Engineer: The target is glutathione peroxidase from Polaromonas, possibly just one domain of it: MNETPQIPPLPDRLSIDPRSPYHMAAVFEHDVCIRLKDKERLDVYEYCISEGWVKVPAGKSLDRKGYPLLIKLTGKVEAFYR

The starting nanobody, with both chains numbered sequentially, is: EVQLVESGGGLVQAGGSLGLSCSASGLIISFFLMGWYRQAPGKQREFVARIGPFGSTDYADTVKGRFTISRDNAKNTVYLQMNSLKPEDTAVYYCSSDNEDDADYWGQGTLVTVSS

Backbone model:
Amino acid sequence: MNETPQIPPLPDRLSIDPRSPYHMAAVFEHDVCIRLKDKERLDVYEYCISEGWVKVPAGKSLDRKGYPLLIKLTGKVEAFYR
Amino acid sequence: EVQLVESGGGLVQAGGSLGLSCSASGLIISFFLMGWYRQAPGKQREFVARIGPFGSTDYADTVKGRFTISRDNAKNTVYLQMNSLKPEDTAVYYCSSDNEDDADYWGQGTLVTVSS
């Protein structure tokens, strides 16, 4: 009787942007780790495992709402809960 | 505007534990690389821990295994759980919202004192 709430499986594609169709609020109740080419990246805003890319900030530029401008980096993507 | 407010500091015995909180307003923490830094008297401010938009974490070698950064995006709050505290951990702890030492936003700090 000490069950914790079920942790949702990590999706193939996930975005932190709540305006994105790939946003899943329940996942972000947990800490998600992302690796690109076997190296952990702390600055990932969106990933897609099957297509092999992540989106990260393009330098320090932000739009007027404080959202980072993003670029796509390609390679092997892994995602897992910490 | 933007405010970061640290809390939870205090006096604790060596080997003890303490949890810090950083409440943010005027920004959404999930869009930032949030972090904890500390500064002991007469020393440079040093990195402690950081957490990225997806929750990936990084730690200074001196705290790895003892400190845990976390967050609650719904409460717009970042946490630092400090276990196995040592006198060398005594410092003012600062919350930040930036990608390195170029933080645009810093809190006022919360003092942690670890006695032997």

Analyst: Every structure and binding effect here is predicted by computation rather than measured.

Engineer: What happens with R50→V and S56→Y in the nanobody's CDR2?

Analyst: The pair is expected to reduce affinity. It removes a positive charge and enlarges a small polar residue, but neither this variant nor the starting design has a reliable binding orientation, so no contact explains the drop.

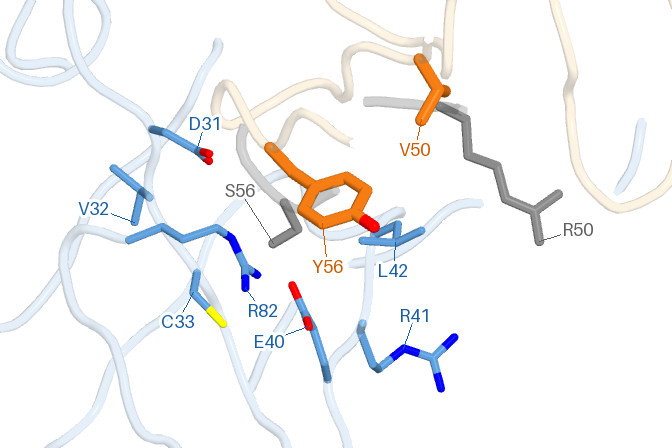
R50→V and S56→Y with target D31, V32 and L42; old side chains are gray, new ones orange and target residues blue. Here and below, any dashes link polar atoms that lie close in one sampled model; the description keeps to bonds found in a majority of the models.

Engineer: And F54→L, in the same loop?

Analyst: Predicted affinity stays about level. Leucine keeps the position hydrophobic without the ring, and the nanobody's placement remains uncertain. The starting design is still the current lead.

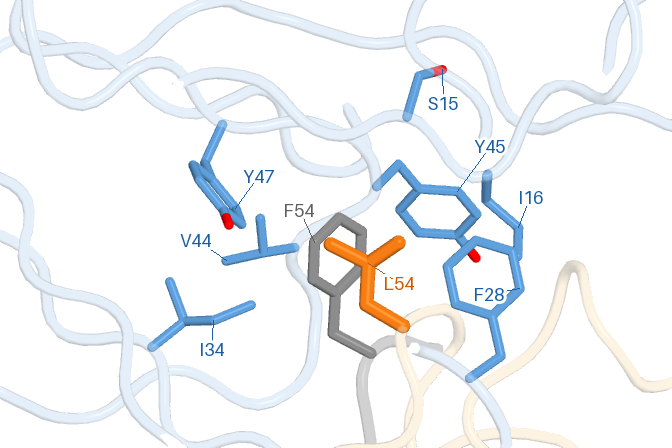
F54→L with target F28, I34 and V44.

Engineer: What about F31→V in CDR1?

Analyst: No real change in affinity is expected. Valine is much smaller than phenylalanine, but without a dependable model of the complex, that says little about what the site needs.

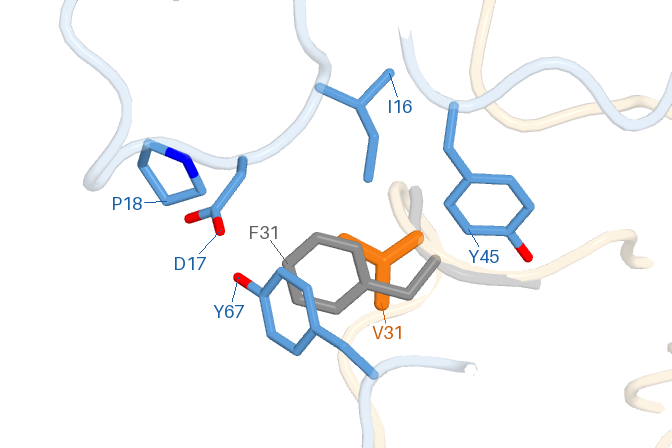
F31→V with target I16, P18 and Y67.

Engineer: Suppose F54→P comes with G55→H.

Analyst: Binding is predicted to weaken. Adding proline and losing glycine both restrict the backbone, which might hamper CDR2, though no trustworthy contacts show this.

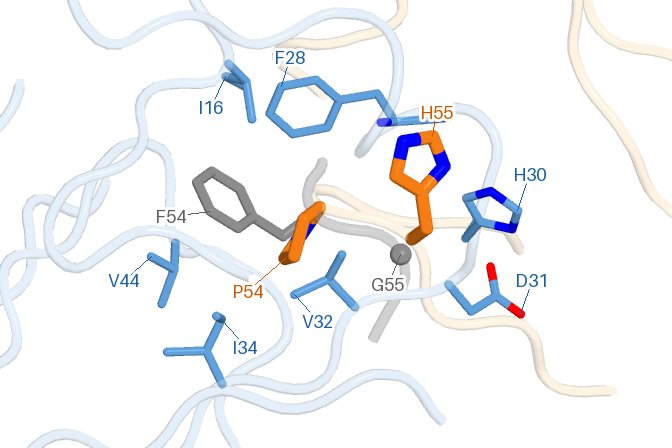
F54→P and G55→H with target F28, D31 and V32.

Engineer: How do F31→I and F54→W fare together?

Analyst: They are expected to lower affinity. Both positions stay hydrophobic while changing shape. The binding mode is unresolved, and neither mutation can be singled out.

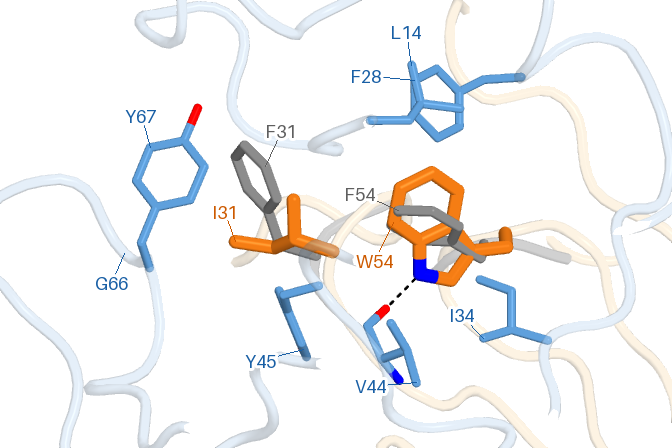
F31→I and F54→W with target F28, Y45 and Y67.

Engineer: What if F54 and D58 both change, as F54→S and D58→S?

Analyst: Expected affinity falls. CDR2 gives up an aromatic ring and a negative charge, and still finds no clear position on the target.

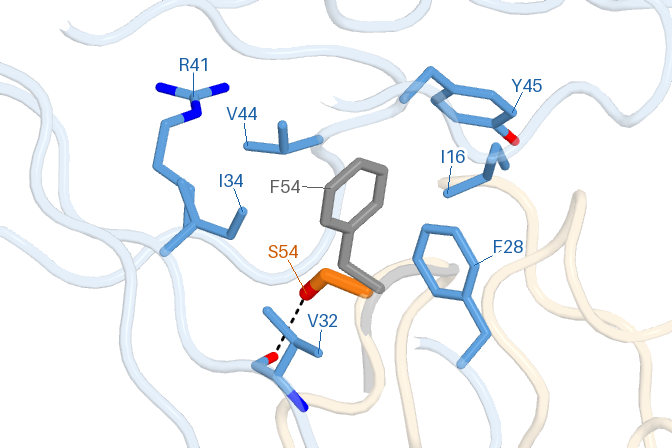
F54→S with target F28, I34 and V44.

Engineer: What does F31→W do?

Analyst: It should leave affinity roughly unchanged. The tryptophan does settle against target I16 and Y67, whereas the starting design has no definite contacts. A large ring seems tolerated there, but the mutation is not carried forward.

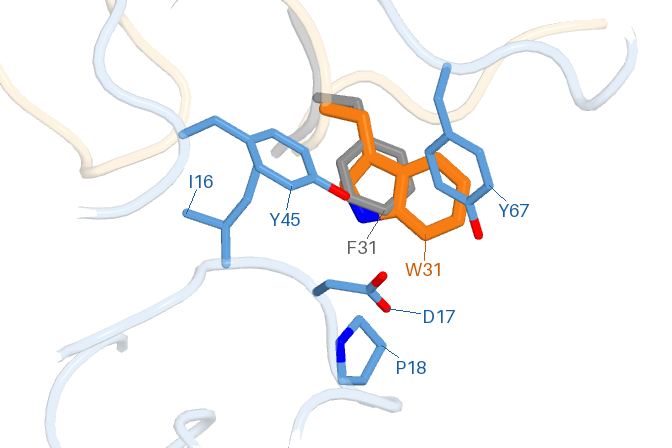
F31→W with target I16 and Y67.

Engineer: And F54→N?

Analyst: A loss of affinity is predicted. A small polar amide replaces the hydrophobic ring, and the docking is too uncertain to show what is lost.

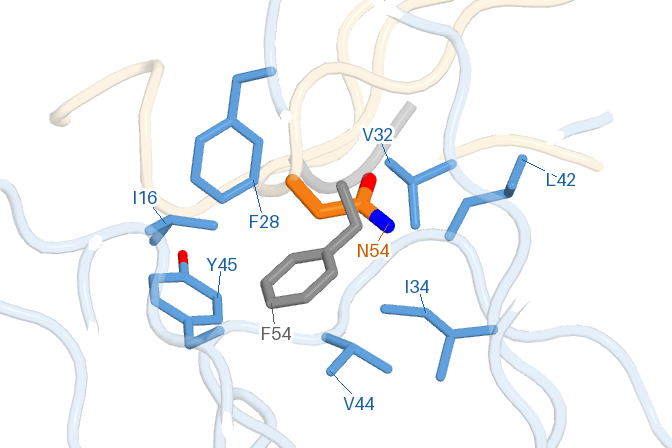
F54→N with target V32, I34 and V44.

Engineer: What about F31→N with F32→N?

Analyst: This variant is expected to bind more weakly. Removing neighboring CDR1 rings may take away useful hydrophobic surface, though there is no firm interface to confirm it.

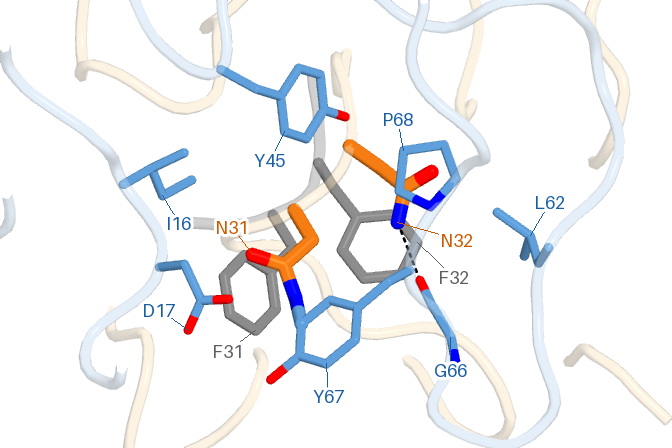
F31→N and F32→N with target L62, Y67 and P68.

Engineer: How does F54→V compare with the current lead?

Analyst: It is expected to reduce affinity, again with no settled orientation. Since leucine is tolerated in this background, being hydrophobic is apparently not enough, and length or shape may matter too.

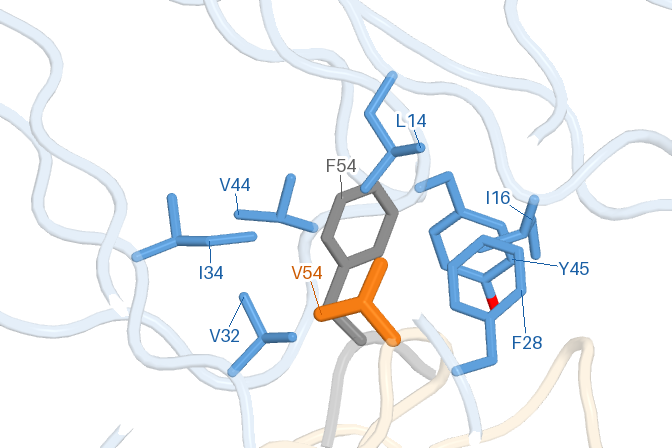
F54→V with target F28, I34 and V44.

Engineer: Next are G52→S and S56→N.

Analyst: Predicted binding weakens. Both mutations add polar bulk to CDR2, but the complex is too poorly defined to say which matters.

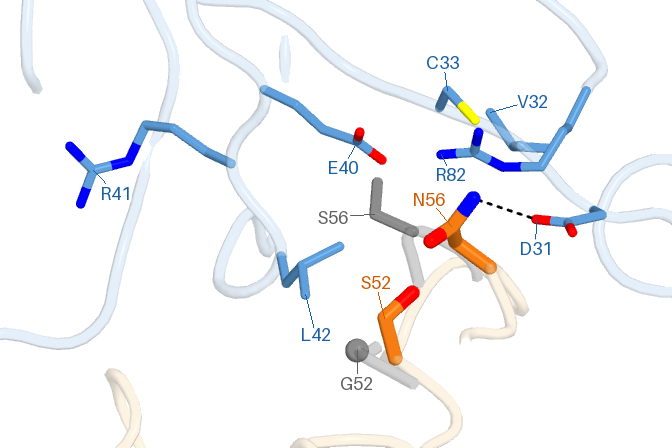
G52→S and S56→N with target D31, V32 and L42.

Engineer: What does D58→S do alone?

Analyst: Affinity is expected to hold steady, so the current lead stays. The serine only grazes target L42. This suggests that F54→S accounts for the loss when the two are combined.

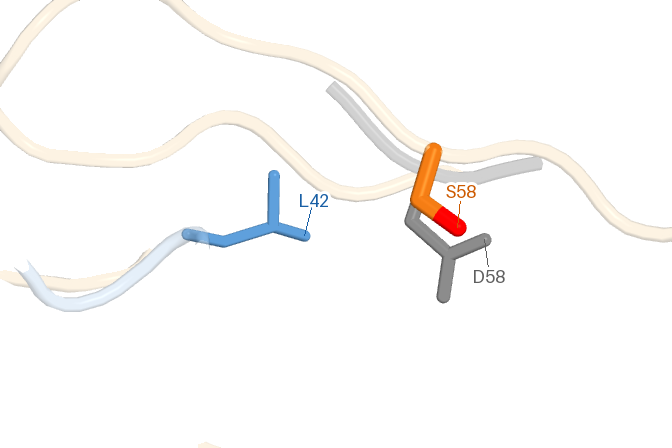
D58→S with target L42.

Engineer: What about P53→I in CDR2 with D104→L in CDR3?

Analyst: Together they are expected to enhance affinity greatly, and this variant becomes the current lead. Where the placement was uncertain, I53 now nestles against target I16, D43, V44, Y45 and P57, and its backbone hydrogen-bonds to that of target L42. Nanobody L104 rests on target G59 and K60.

Isoleucine plausibly suits this largely hydrophobic patch, and unlike proline it has a backbone NH available for bonding. Still, the mutations arrive together, so neither can take the credit alone.

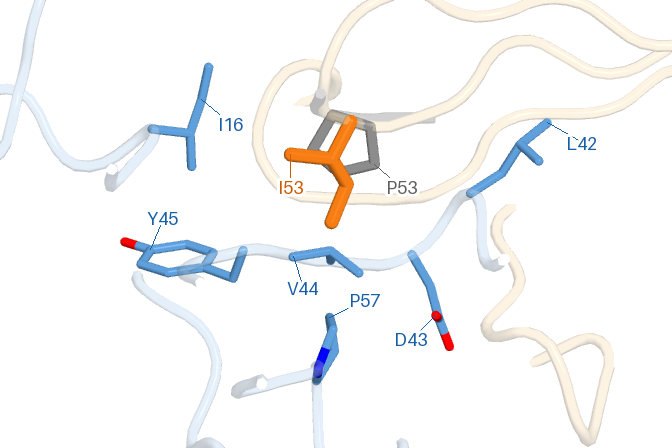
P53→I with target I16, L42, V44, Y45 and P57.

Engineer: On that lead, what do S56→A and Y105→G do?

Analyst: Little change in affinity is predicted, and neither is kept. Nanobody S56 hydrogen-bonds to target D31 and the backbone of V32, while alanine merely brushes that area. Nanobody Y105 lies against target K60 and bonds to its backbone, whereas glycine makes no lasting contact.

Nanobody E100 also loses contacts with target R41, L42 and D43. A new backbone hydrogen bond between nanobody F54 and target V32 may compensate, but the contacts don't fully explain the even result.

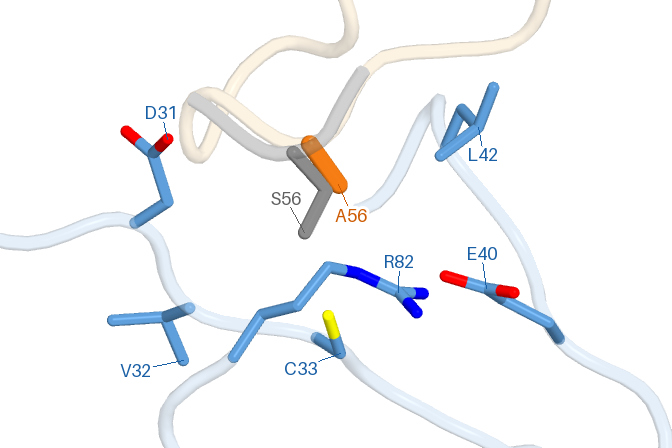
S56→A with target D31, V32 and L42.

Engineer: And G52→L?

Analyst: That is expected to reduce affinity sharply. The glycine only skims target L42, yet with leucine the nanobody no longer docks convincingly. There may be little room beside I53, or the loop may need a backbone shape that glycine allows.

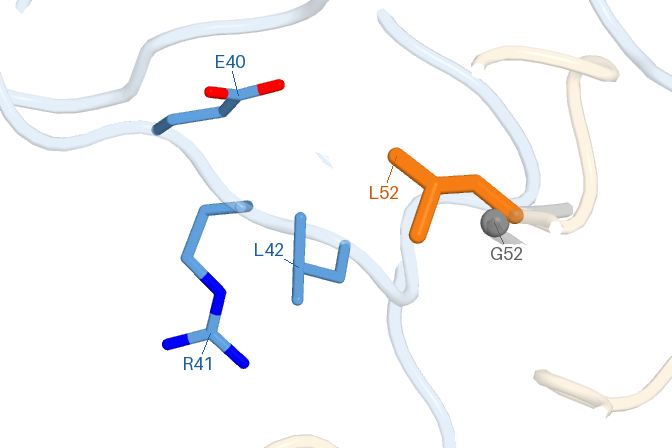
G52→L with target E40, R41 and L42.

Engineer: What about F31→M with G52→F?

Analyst: A large drop in affinity is predicted, and the nanobody shifts on the target. Its F31 lies against target I16, P18, Y45, Y67 and P68. Methionine keeps Y45 and Y67, adding contact with D17 and a hydrogen bond from its backbone to Y45, but loses the rest.

Nanobody F52 presses on target L42, while nanobody L33 and R50 lose that residue and I53 loses its backbone bond to it. New links from nanobody D102 to target K60, including a salt bridge, and from nanobody F54 to the target V32 backbone apparently cannot compensate. Given G52→L, crowding at 52 is a likely cause, although F31→M may contribute.

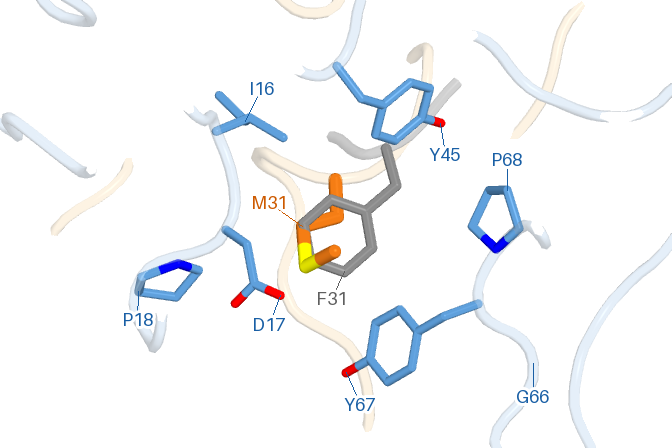
F31→M with target I16, P18, Y45, Y67 and P68.

Engineer: What does F54→N do in the current lead?

Analyst: Here it is expected to weaken binding severely. The ring sits among target L14, F28, V32, I34, V44, Y45 and Y47, and with asparagine the defined binding mode disappears. A small polar group probably cannot fill that hydrophobic pocket, which fits this mutation's predicted cost in the starting design.

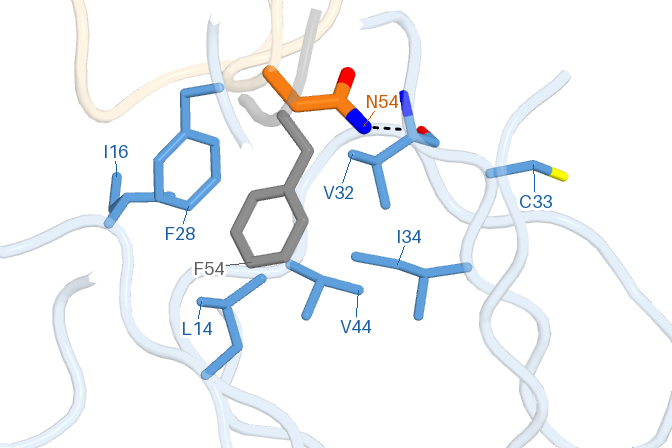
F54→N with target L14, F28, V32, I34 and V44.

Engineer: How about S30→E in CDR1?

Analyst: It is expected to enhance affinity, making this variant the current lead. Serine scarcely reaches target I16, while the longer glutamate lies against it. Nanobody I28 also gains contact with target G66 and Y67. No salt bridge appears, so the benefit may come from reach and a better seated CDR1 rather than charge.

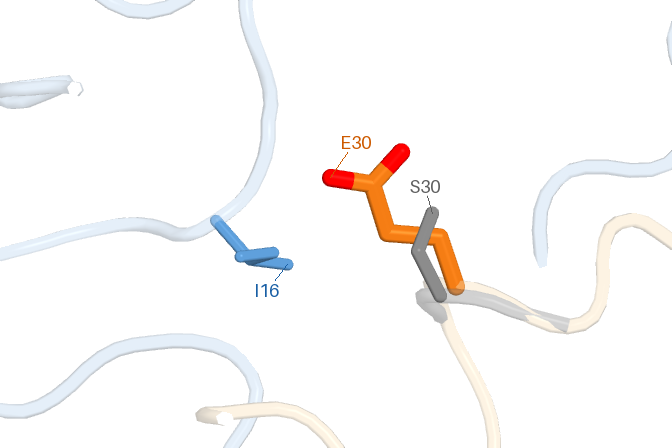
S30→E with target I16.

Engineer: And F54→L with N99→S in CDR3?

Analyst: Predicted affinity declines, so the current lead stands. Leucine keeps target I16, F28, V32, I34 and V44 and adds a backbone hydrogen bond to V32, but loses the ring's contacts with L14, Y45 and Y47. Serine gives up the contact of nanobody N99 with target D43.

Nanobody S56 also loses its hydrogen bonds and I28 leaves target Y67, although L104 gains target K60. Incomplete pocket filling is plausible, but F54→L alone is neutral in the poorly docked starting design, and N99→S may be responsible too.

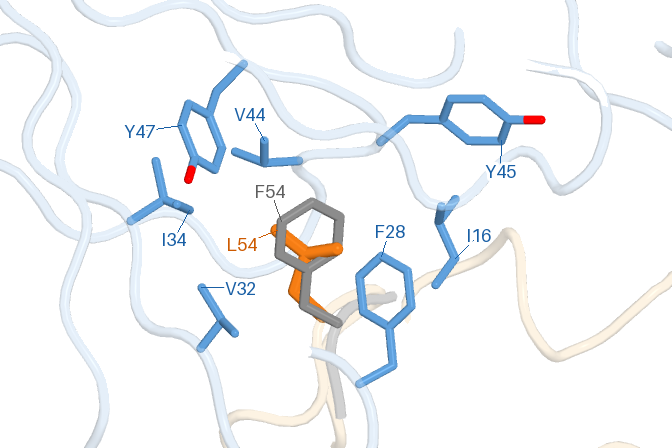
F54→L with target F28, V32, Y45 and Y47.

Engineer: Which design is best overall?

Analyst: The one carrying S30→E, P53→I and D104→L. It is expected to bind far more strongly than the starting design, with a confidently modelled interface: EVQLVESGGGLVQAGGSLGLSCSASGLIIEFFLMGWYRQAPGKQREFVARIGIFGSTDYADTVKGRFTISRDNAKNTVYLQMNSLKPEDTAVYYCSSDNEDDALYWGQGTLVTVSS

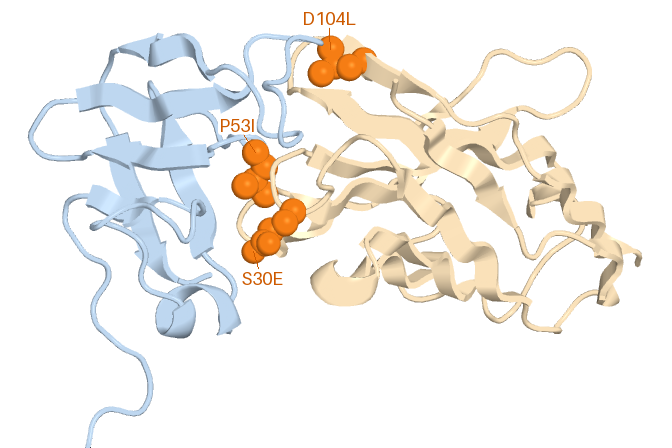
The final complex, with the target pale blue, the nanobody pale orange and the mutated side chains as orange spheres.

Engineer: What does this target want from a binder?

Analyst: The predictions favor a hydrophobic CDR2 core: phenylalanine at 54 in the pocket around target F28, I34 and V44, isoleucine at 53 with its backbone bonded to target L42, and glycine at 52. In CDR1, they favor rings at 31 and 32 over the target surface around P57, L62, Y67 and P68, and a longer side chain such as glutamate at 30, reaching target I16.

In CDR3, leucine at 104 meets target G59, though its benefit is not separated from that of I53. Nanobody N99 and E100 sit by target D43, where E100 brings like charges close. The hydrogen bonds from nanobody S56 and Y105 appear dispensable, at least when removed together.

Above all, the predictions argue against bulk at 52 and against small or polar replacements at 54.